The target was the YdhG-like domain-containing protein from Lactobacillales.

Target sequence: MTVITDYLATVPEAHRSYATEMYELLKKLLPKATERISYDMPSFWRGHTLVYFAAAKNHLGFYPTPQPIIAFEDDLKAYKTSKGAIQLPYDQPLPAELITKIVEFQKQRYQV

Starting antibody Fv, numbered sequentially along each chain: VH: EVTLKESGPALVKPTQTLTLTCTFSGFSISKELQSAGWIRQPPGKALEWLANIYFNDEKSYNPSLKNRLTISKDTSKNQVVLTMTNMDPVDTATYYCARARNPDDVVWGQGTMVTVSS VL: DIQMTQSPSSLSASVGDRVTITCLASEDLDIFLAWYQQKPGKAPKLLIYAIDILASGVPSRFSGSGSGTDYTLTISSLQPEDFATYYCQQGYSDARTFGGGTKVEIK

The predicted pose of the binder on its target:
């Protein structure tokens, strides 16, 4: 049990499998990162916070910090984005390949 | 529907300890809480955050009031409790509880006015 | 402890005006900046979280912007129900700090 698996238990049942899929992908991509809760959100930290996510009411929020959002702007045109957030609709498949590219960008940027 | 209700004394004498209780309805703090906390507002003044408690029982406190505050959960009563010691007239305020499920889903109670005077 | 300096402390405006409220933080907040609206006698209501994301049910005339230490709440066309006090809040540190508030009044 980790702090993030405890968080996932608090997610409403309708959204828990989607949030768990994100967690398992991030854990696979970031096996040496520390799992934390920051700003009421699960996060992965290794010297810096690399990514956060949150099971919001109407979407899964993915927060990879602003730089990847700038760098992947063209790939993100299908999603609602903000300065630091990508909104992943629960009724669409988790975009695992895009998330992987973003996470690998963050790992390279922070040399982890 | 989720509601939060603050309860406690309306009047407290200086030096006494204040205990405030936030009771949740329509929401299980043992299963569903991600964070809850307390905020106060003196009459006509700004909001001041006091304390948070998280699903894993981690706690954080306003550094300027840290030595006077204790926050806890009572899951059997579905309550979050704040204790504040050594009350002073400057602590006169409306006290709110609030809970969050992620940053996007925040619910506040209606608040309870606490007056500190002789 | 992160200091939040909110300006102006009050302003007068007419219905239909564009209103801008500024919040300055003593440190970089990353994405952890929220805006609340509070009407007299009521608890605050979340308007914006993570700098620029509108909370559910908040009208699109509200928008947030900013980065680093400088943040702005904008109301593009002020409505009668928007006369209230607005607060920024940082969630970057364990000590969640509010700004001093901005009271928006009818001109």
């Amino acid at each position: 049990m980790t702090v993030i698996t405890d968080y996932l238990a608090t997610v409403p049942e309708a959204h828990r499998s989607y949030a768990t899929e994100m967690y398992e992908l991030l854990k696979k991509l970031l096996p040496k990162a520390t799992e934390r809760i920051s700003y009421d959100m699960p996060s992965f930290w290794r010297g810096h916070t690399l990514v956060y996510f949150a099971a919001a009411k109407n979407h899964l929020g993915f927060y990879p910090t602003p730089q990847p959002i700038i760098a992947f702007e063209d790939d993100l045109k299908a999603y609602k984005t903000s300065k630091g957030a990508i909104q992943l609709p629960y009724d669409q498949p988790l975009p695992a390949e895009l998330i992987t590219k973003i996470v690998e960008f963050q790992k390279q940027r922070y040399q982890v | 529907e989720v509601t939060l209700k603050e309860s406690g004394p309306a009047l407290v004498k200086p030096t006494q300890t204040l205990t405030l209780t936030c009771t949740f309805s329509g929401f299980s703090i043992s299963k569903e809480l991600q964070s809850a906390g307390w905020i106060r507002q003196p009459p006509g003044k700004a909001l001041e955050w006091l304390a948070n408690i998280y699903f894993n029982d981690e706690k954080s406190y306003n550094p300027s009031l840290k030595n006077r505050l204790t926050i806890s959960k009572d899951t059997s009563k579905n309550q979050v409790v704040l204790t504040m010691t050594n009350m002073d007239p400057v602590d006169t305020a409306t006290y709110y509880c609030a809970r969050a499920r992620n940053p996007d889903d925040v619910v506040w109670g209606q608040g309870t006015m606490v007056t500190v005077s002789s | 402890d992160i200091q939040m300096t909110q300006s102006p402390s009050s302003l007068s405006a007419s219905v239909g005006d564009r209103v801008t409220i500024t919040c300055l933080a003593s440190e970089d907040l990353d994405i952890f900046l929220a805006w609340y609206q509070q009407k007299p006698g009521k608890a605050p209501k979340l308007l914006i979280y993570a700098i620029d994301i509108l909370a559910s049910g908040v009208p699109s005339r509200f928008s947030g912007s900013g980065s680093g230490t400088d943040y702005t709440l904008t109301i593009s066309s002020l409505q009668p129900e928007d006369f209230a006090t607005y607060y920024c809040q940082q969630g970057y540190s364990d000590a969640r700090t509010f700004g001093g508030g901005t009271k928006v009044e009818i001109k």

All structures and shifts in binding described here were computed, and none was checked by experiment.

The first mutant made the changes VH F55K+R101M in the starting design, the initial incumbent. VH F55, in CDR-H2, had rested against target V3, D6, Y7 and I37. VH R101, in CDR-H3, had hydrogen-bonded to the backbone of target T10 and touched P12. In terms of predicted binding, the pair was a step backward. Both new side chains only grazed the target, and VH Q34 lost its hydrogen bond to target T10. A looser hold on that helix may have contributed, but neither change could be blamed alone.

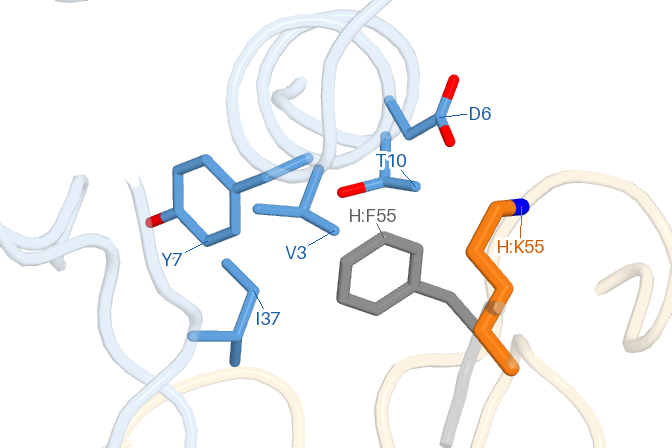
VH F55K is shown with the old side chain in gray, the new one in orange and target V3, D6, Y7, T10 and I37 in blue. Here and below, any dashes link polar atoms that lie close in one sampled model; the discussion ignores those that don't recur across predictions.

VH D104F replaced a CDR-H3 aspartate that had touched target A56 and hydrogen-bonded to the backbone of K57. Introduced into the incumbent, it produced a large loss in computed binding. The phenylalanine could not be placed reliably, so its contacts offered no explanation, though a bulky ring cannot reproduce a carboxylate's hydrogen bonding.

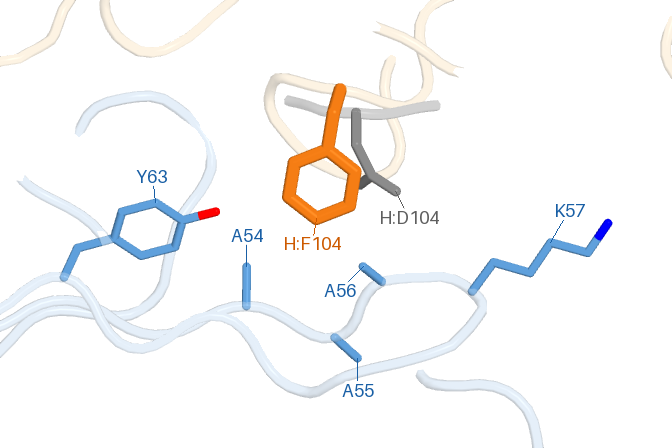
VH D104F is shown with target A54, A55, A56, K57 and Y63.

VL F32A removed a CDR-L1 ring that had lain against target Y39, M41 and Y52. With this change, the predicted verdict for binding was a large improvement, and the mutant became the incumbent. The alanine still touched target Y39, while VL I31 gained contact with target Y52 and the backbone of VL A50 hydrogen-bonded to target Y39. The ring had probably kept its neighbors from settling onto the target, a reminder that a well-connected side chain can still be in the way.

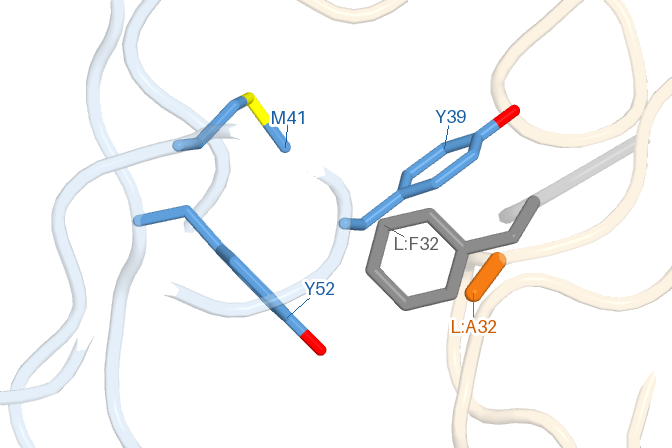
VL F32A is shown with target Y39, M41 and Y52.

VH Y54W+P103E altered a CDR-H2 tyrosine that had brushed target D40 and a CDR-H3 proline that had sat against target Y39, D40 and M41. When the pair went into the binder, predicted affinity fell. The tryptophan hydrogen-bonded to target D40, and the glutamate to target Y63 while still touching Y39 and M41. These bonds may not have repaid the cost of burying a charge or losing proline's rigidity, although the changes were not tested separately.

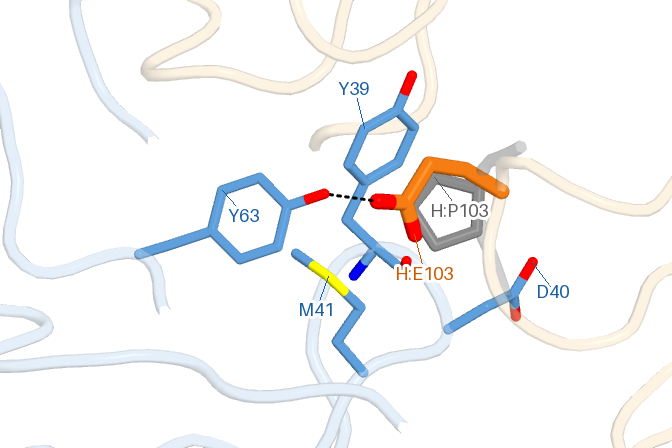
VH P103E is shown with target Y39, D40, M41 and Y63.

VL I31F enlarged a CDR-L1 residue nestled among target Y39, Y52 and Y63. For modelled binding, this was a step down from the incumbent. The phenylalanine kept target Y52 but exchanged the other tyrosines for T65, P66 and G84. The branched isoleucine apparently fitted this aromatic patch better than a flat ring did.

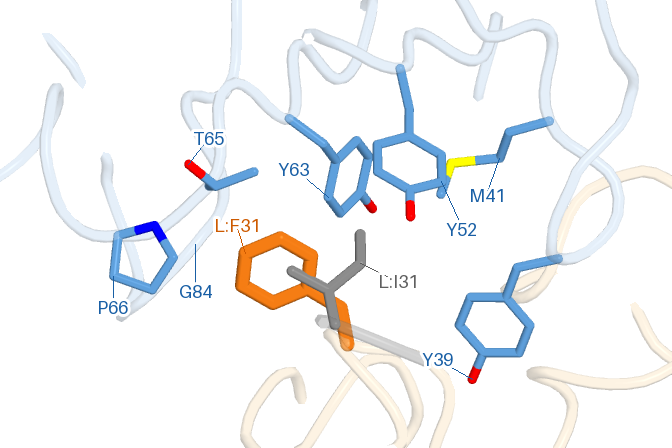
VL I31F is shown with target Y39, Y52, Y63, T65, P66 and G84.

VH N56D put a negative charge on a CDR-H2 residue that had only skimmed target V3. In the incumbent, it produced no net change in predicted binding and was not kept. The aspartate skimmed the same valine, suggesting that the position was too peripheral for the charge to matter.

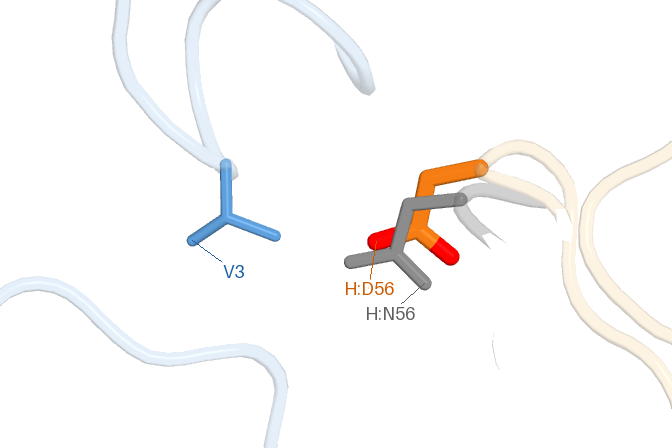
VH N56D is shown with target V3.

VL I31V+L33Y shortened the isoleucine lying among target Y39, Y52 and Y63 and replaced a CDR-L1 leucine in marginal contact with target Y39. Once both were introduced, the computed verdict for binding was impairment. The valine retained only target Y52, while VL Y33 hydrogen-bonded to target Y39 through its backbone. Lost packing at VL 31 was a plausible cause, but the tyrosine could also have contributed.

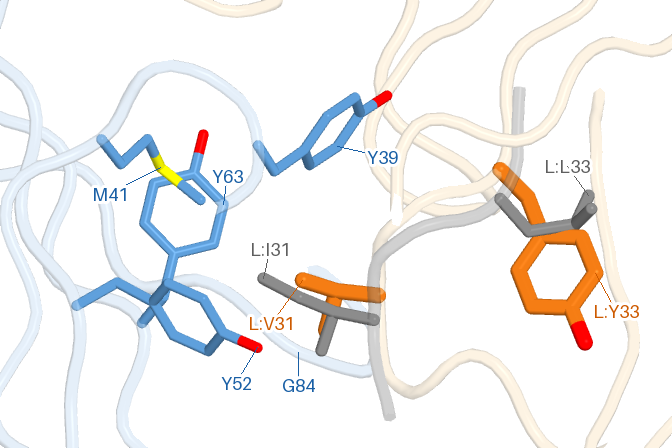
VL I31V+L33Y is shown with target Y39, M41, Y52, Y63 and G84.

VH Q34V changed a CDR-H1 glutamine that leaned on target Y7 in the incumbent. When the valine was put in, expected affinity rose, and this mutant became the incumbent, with VL F32A retained. The valine touched both Y7 and D40 of the target, and VH R101 gained a hydrogen bond to target T10. A compact, less flexible side chain probably fitted better between the target's helix and its D40 loop.

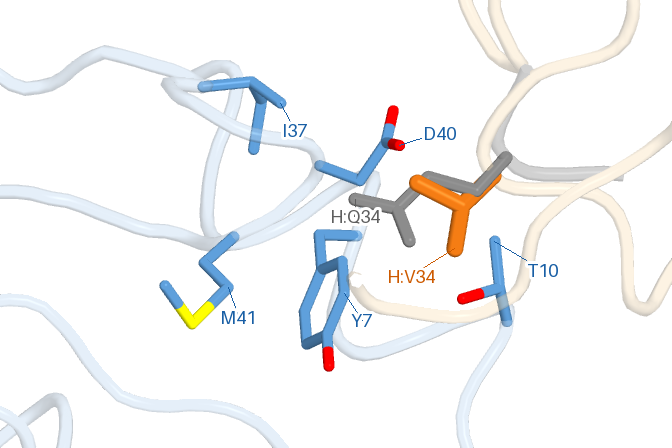
VH Q34V is shown with target Y7, T10, I37, D40 and M41.

VL A32Y+L33F placed aromatic rings where the alanine had contacted target Y39 and the leucine had scarcely reached it. In terms of predicted binding, this was a long step backward. The tyrosine pressed against target S38, Y39 and Y52 and hydrogen-bonded to Y52. The backbone of VL F33 bonded to target Y39, and VL I53 reached target Y63. These added contacts did not explain the loss. Renewed crowding at VL 32 would agree with the VL F32A result, though VL L33F might have shared the blame.

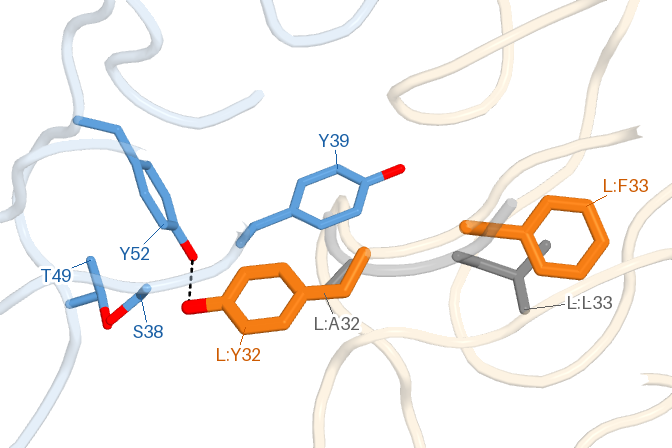
VL A32Y+L33F is shown with target S38, Y39, T49 and Y52.

VH F55L+VL G91I involved both chains. The phenylalanine had covered target V3, D6, Y7, T10 and I37, while the CDR-L3 glycine had hardly met target Y39. Introduced into the incumbent, the pair produced a gain in modelled binding, and both changes were carried forward. The leucine kept target V3, D6 and Y7, and the isoleucine settled against target Y39. VH N56, A100 and R101 also gained packing against target V3, D40 and T10, respectively. Filling space beside Y39 or easing the fit along the helix could each have helped.

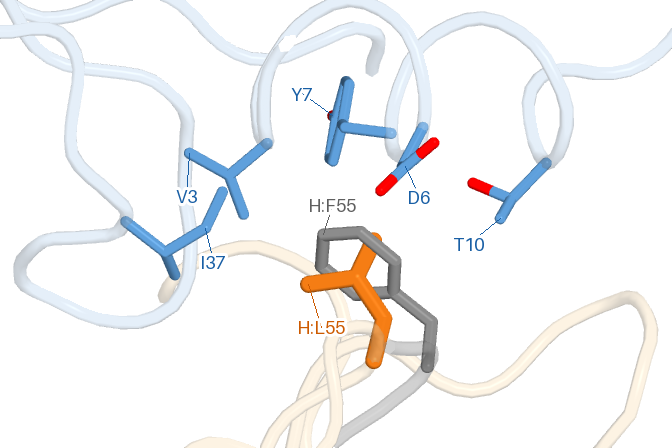
VH F55L is shown with target V3, D6, Y7, T10 and I37.

VL Y49R replaced a framework tyrosine at the fringe of target Y39 and Y63. With arginine there, the predicted verdict was impaired binding. The arginine hydrogen-bonded to target Y63, and VL I51 reached target K83. However, VH N102 lost its backbone hydrogen bond with target D40 and its contact with A54. The local gain seemed to come at the expense of CDR-H3.

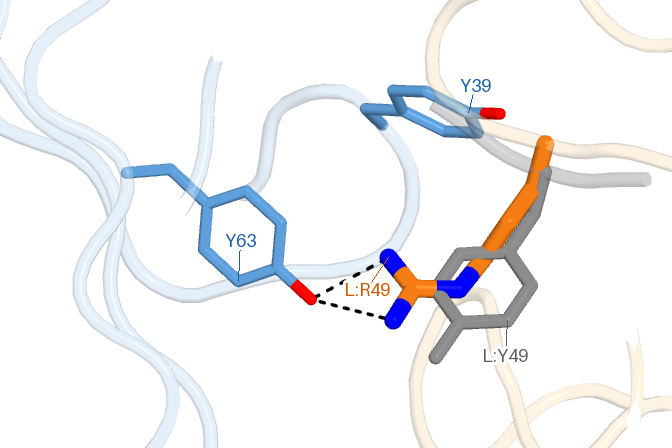
VL Y49R is shown with target Y39 and Y63.

VH L55S substituted a small polar residue for the leucine lying on target V3, D6 and Y7. When it entered the binder, predicted affinity held, and the incumbent stayed. The serine made only glancing contact with target D6. The leucine's packing therefore seemed to contribute little on balance.

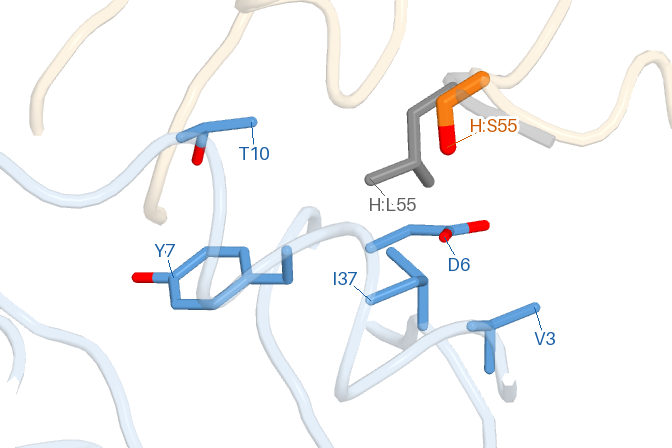
VH L55S is shown with target V3, D6, Y7, T10 and I37.

VL I53L moved the branch point of a CDR-L2 side chain that touched target S82. In computed binding, it was neither a gain nor a loss, and it was not adopted. The leucine kept that contact, while VL I51 gained packing against target K83 and VL G66 lost its backbone hydrogen bond to the same lysine. These small shifts may have cancelled.

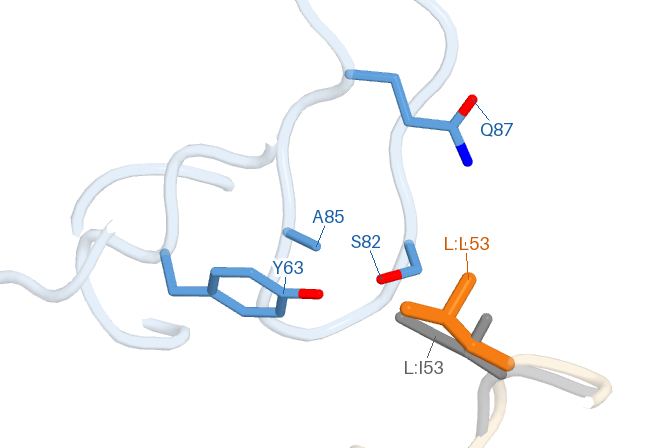
VL I53L is shown with target Y63, S82, A85 and Q87.

VL I91T made the residue resting against target Y39 smaller and more polar. Placed in the incumbent, it produced no net shift in expected binding, so isoleucine remained. The threonine also rested against target Y39, suggesting that either beta-branched side chain could supply this contact.

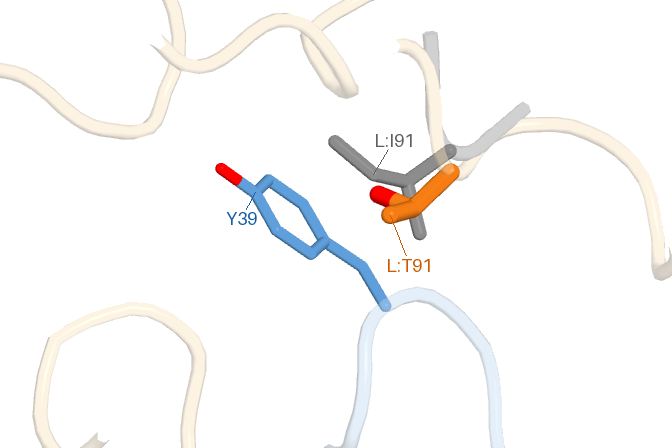
VL I91T is shown with target Y39.

VL A50N+D52Y altered CDR-L2. The alanine's backbone had hydrogen-bonded to target Y39, and the aspartate had touched target K83 and bonded to its backbone. With both introduced, the predicted verdict for binding was severe impairment. The asparagine instead contacted and hydrogen-bonded to target Y63, and the tyrosine touched target K83 without the bond. VH V34, P103 and D104 gained contacts, but VH N56 and A100 lost theirs, and VH R101 lost a hydrogen bond to target T10. The larger residues may have shifted the whole Fv, though their separate effects were unknown.

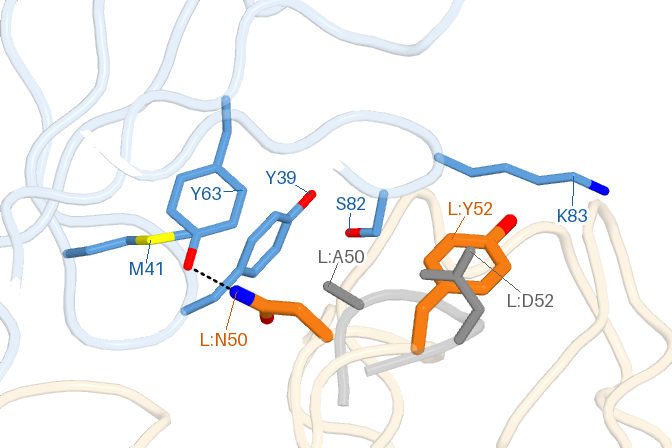
VL A50N+D52Y is shown with target Y39, M41, Y63, S82 and K83.

The best design overall carried VH Q34V+F55L and VL F32A+G91I, and it was predicted to bind far better than the start.

Final sequence: VH: EVTLKESGPALVKPTQTLTLTCTFSGFSISKELVSAGWIRQPPGKALEWLANIYLNDEKSYNPSLKNRLTISKDTSKNQVVLTMTNMDPVDTATYYCARARNPDDVVWGQGTMVTVSS VL: DIQMTQSPSSLSASVGDRVTITCLASEDLDIALAWYQQKPGKAPKLLIYAIDILASGVPSRFSGSGSGTDYTLTISSLQPEDFATYYCQQIYSDARTFGGGTKVEIK

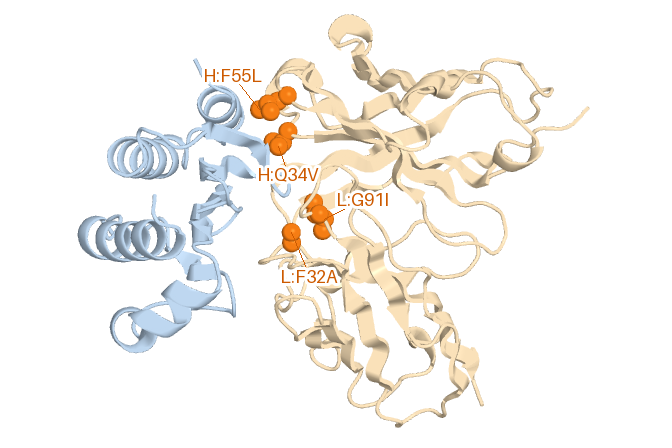
The final complex is shown with the target in pale blue, the binder in pale orange and the side chains that differ from the start as orange spheres.

The predictions favored a binder that closed around the target's Y39–D40 loop. Target Y39 was met by VL A32, VL I91, VH P103 and the backbone of VL A50. The clearest preference was for a small residue at VL 32, while isoleucine and threonine served about equally at VL 91. Target D40 took a hydrogen bond from VH S35 and a salt bridge from VL R96.

Around that center, the predictions favored compact valine at VH 34 against target Y7, isoleucine at VL 31 against target Y52 and Y63, and aspartate over phenylalanine at VH 104. The best design also kept hydrogen bonds from VH R101, VH N102 and VL D52, although their individual worth was never isolated. VH 55, VH 56 and VL 53 tolerated some variation. The things to avoid, by these predictions, were added aromatic bulk in CDR-L1 or at VH 104, joint enlargement of VL 50 and 52, and new hydrogen bonds bought by disturbing the existing fit.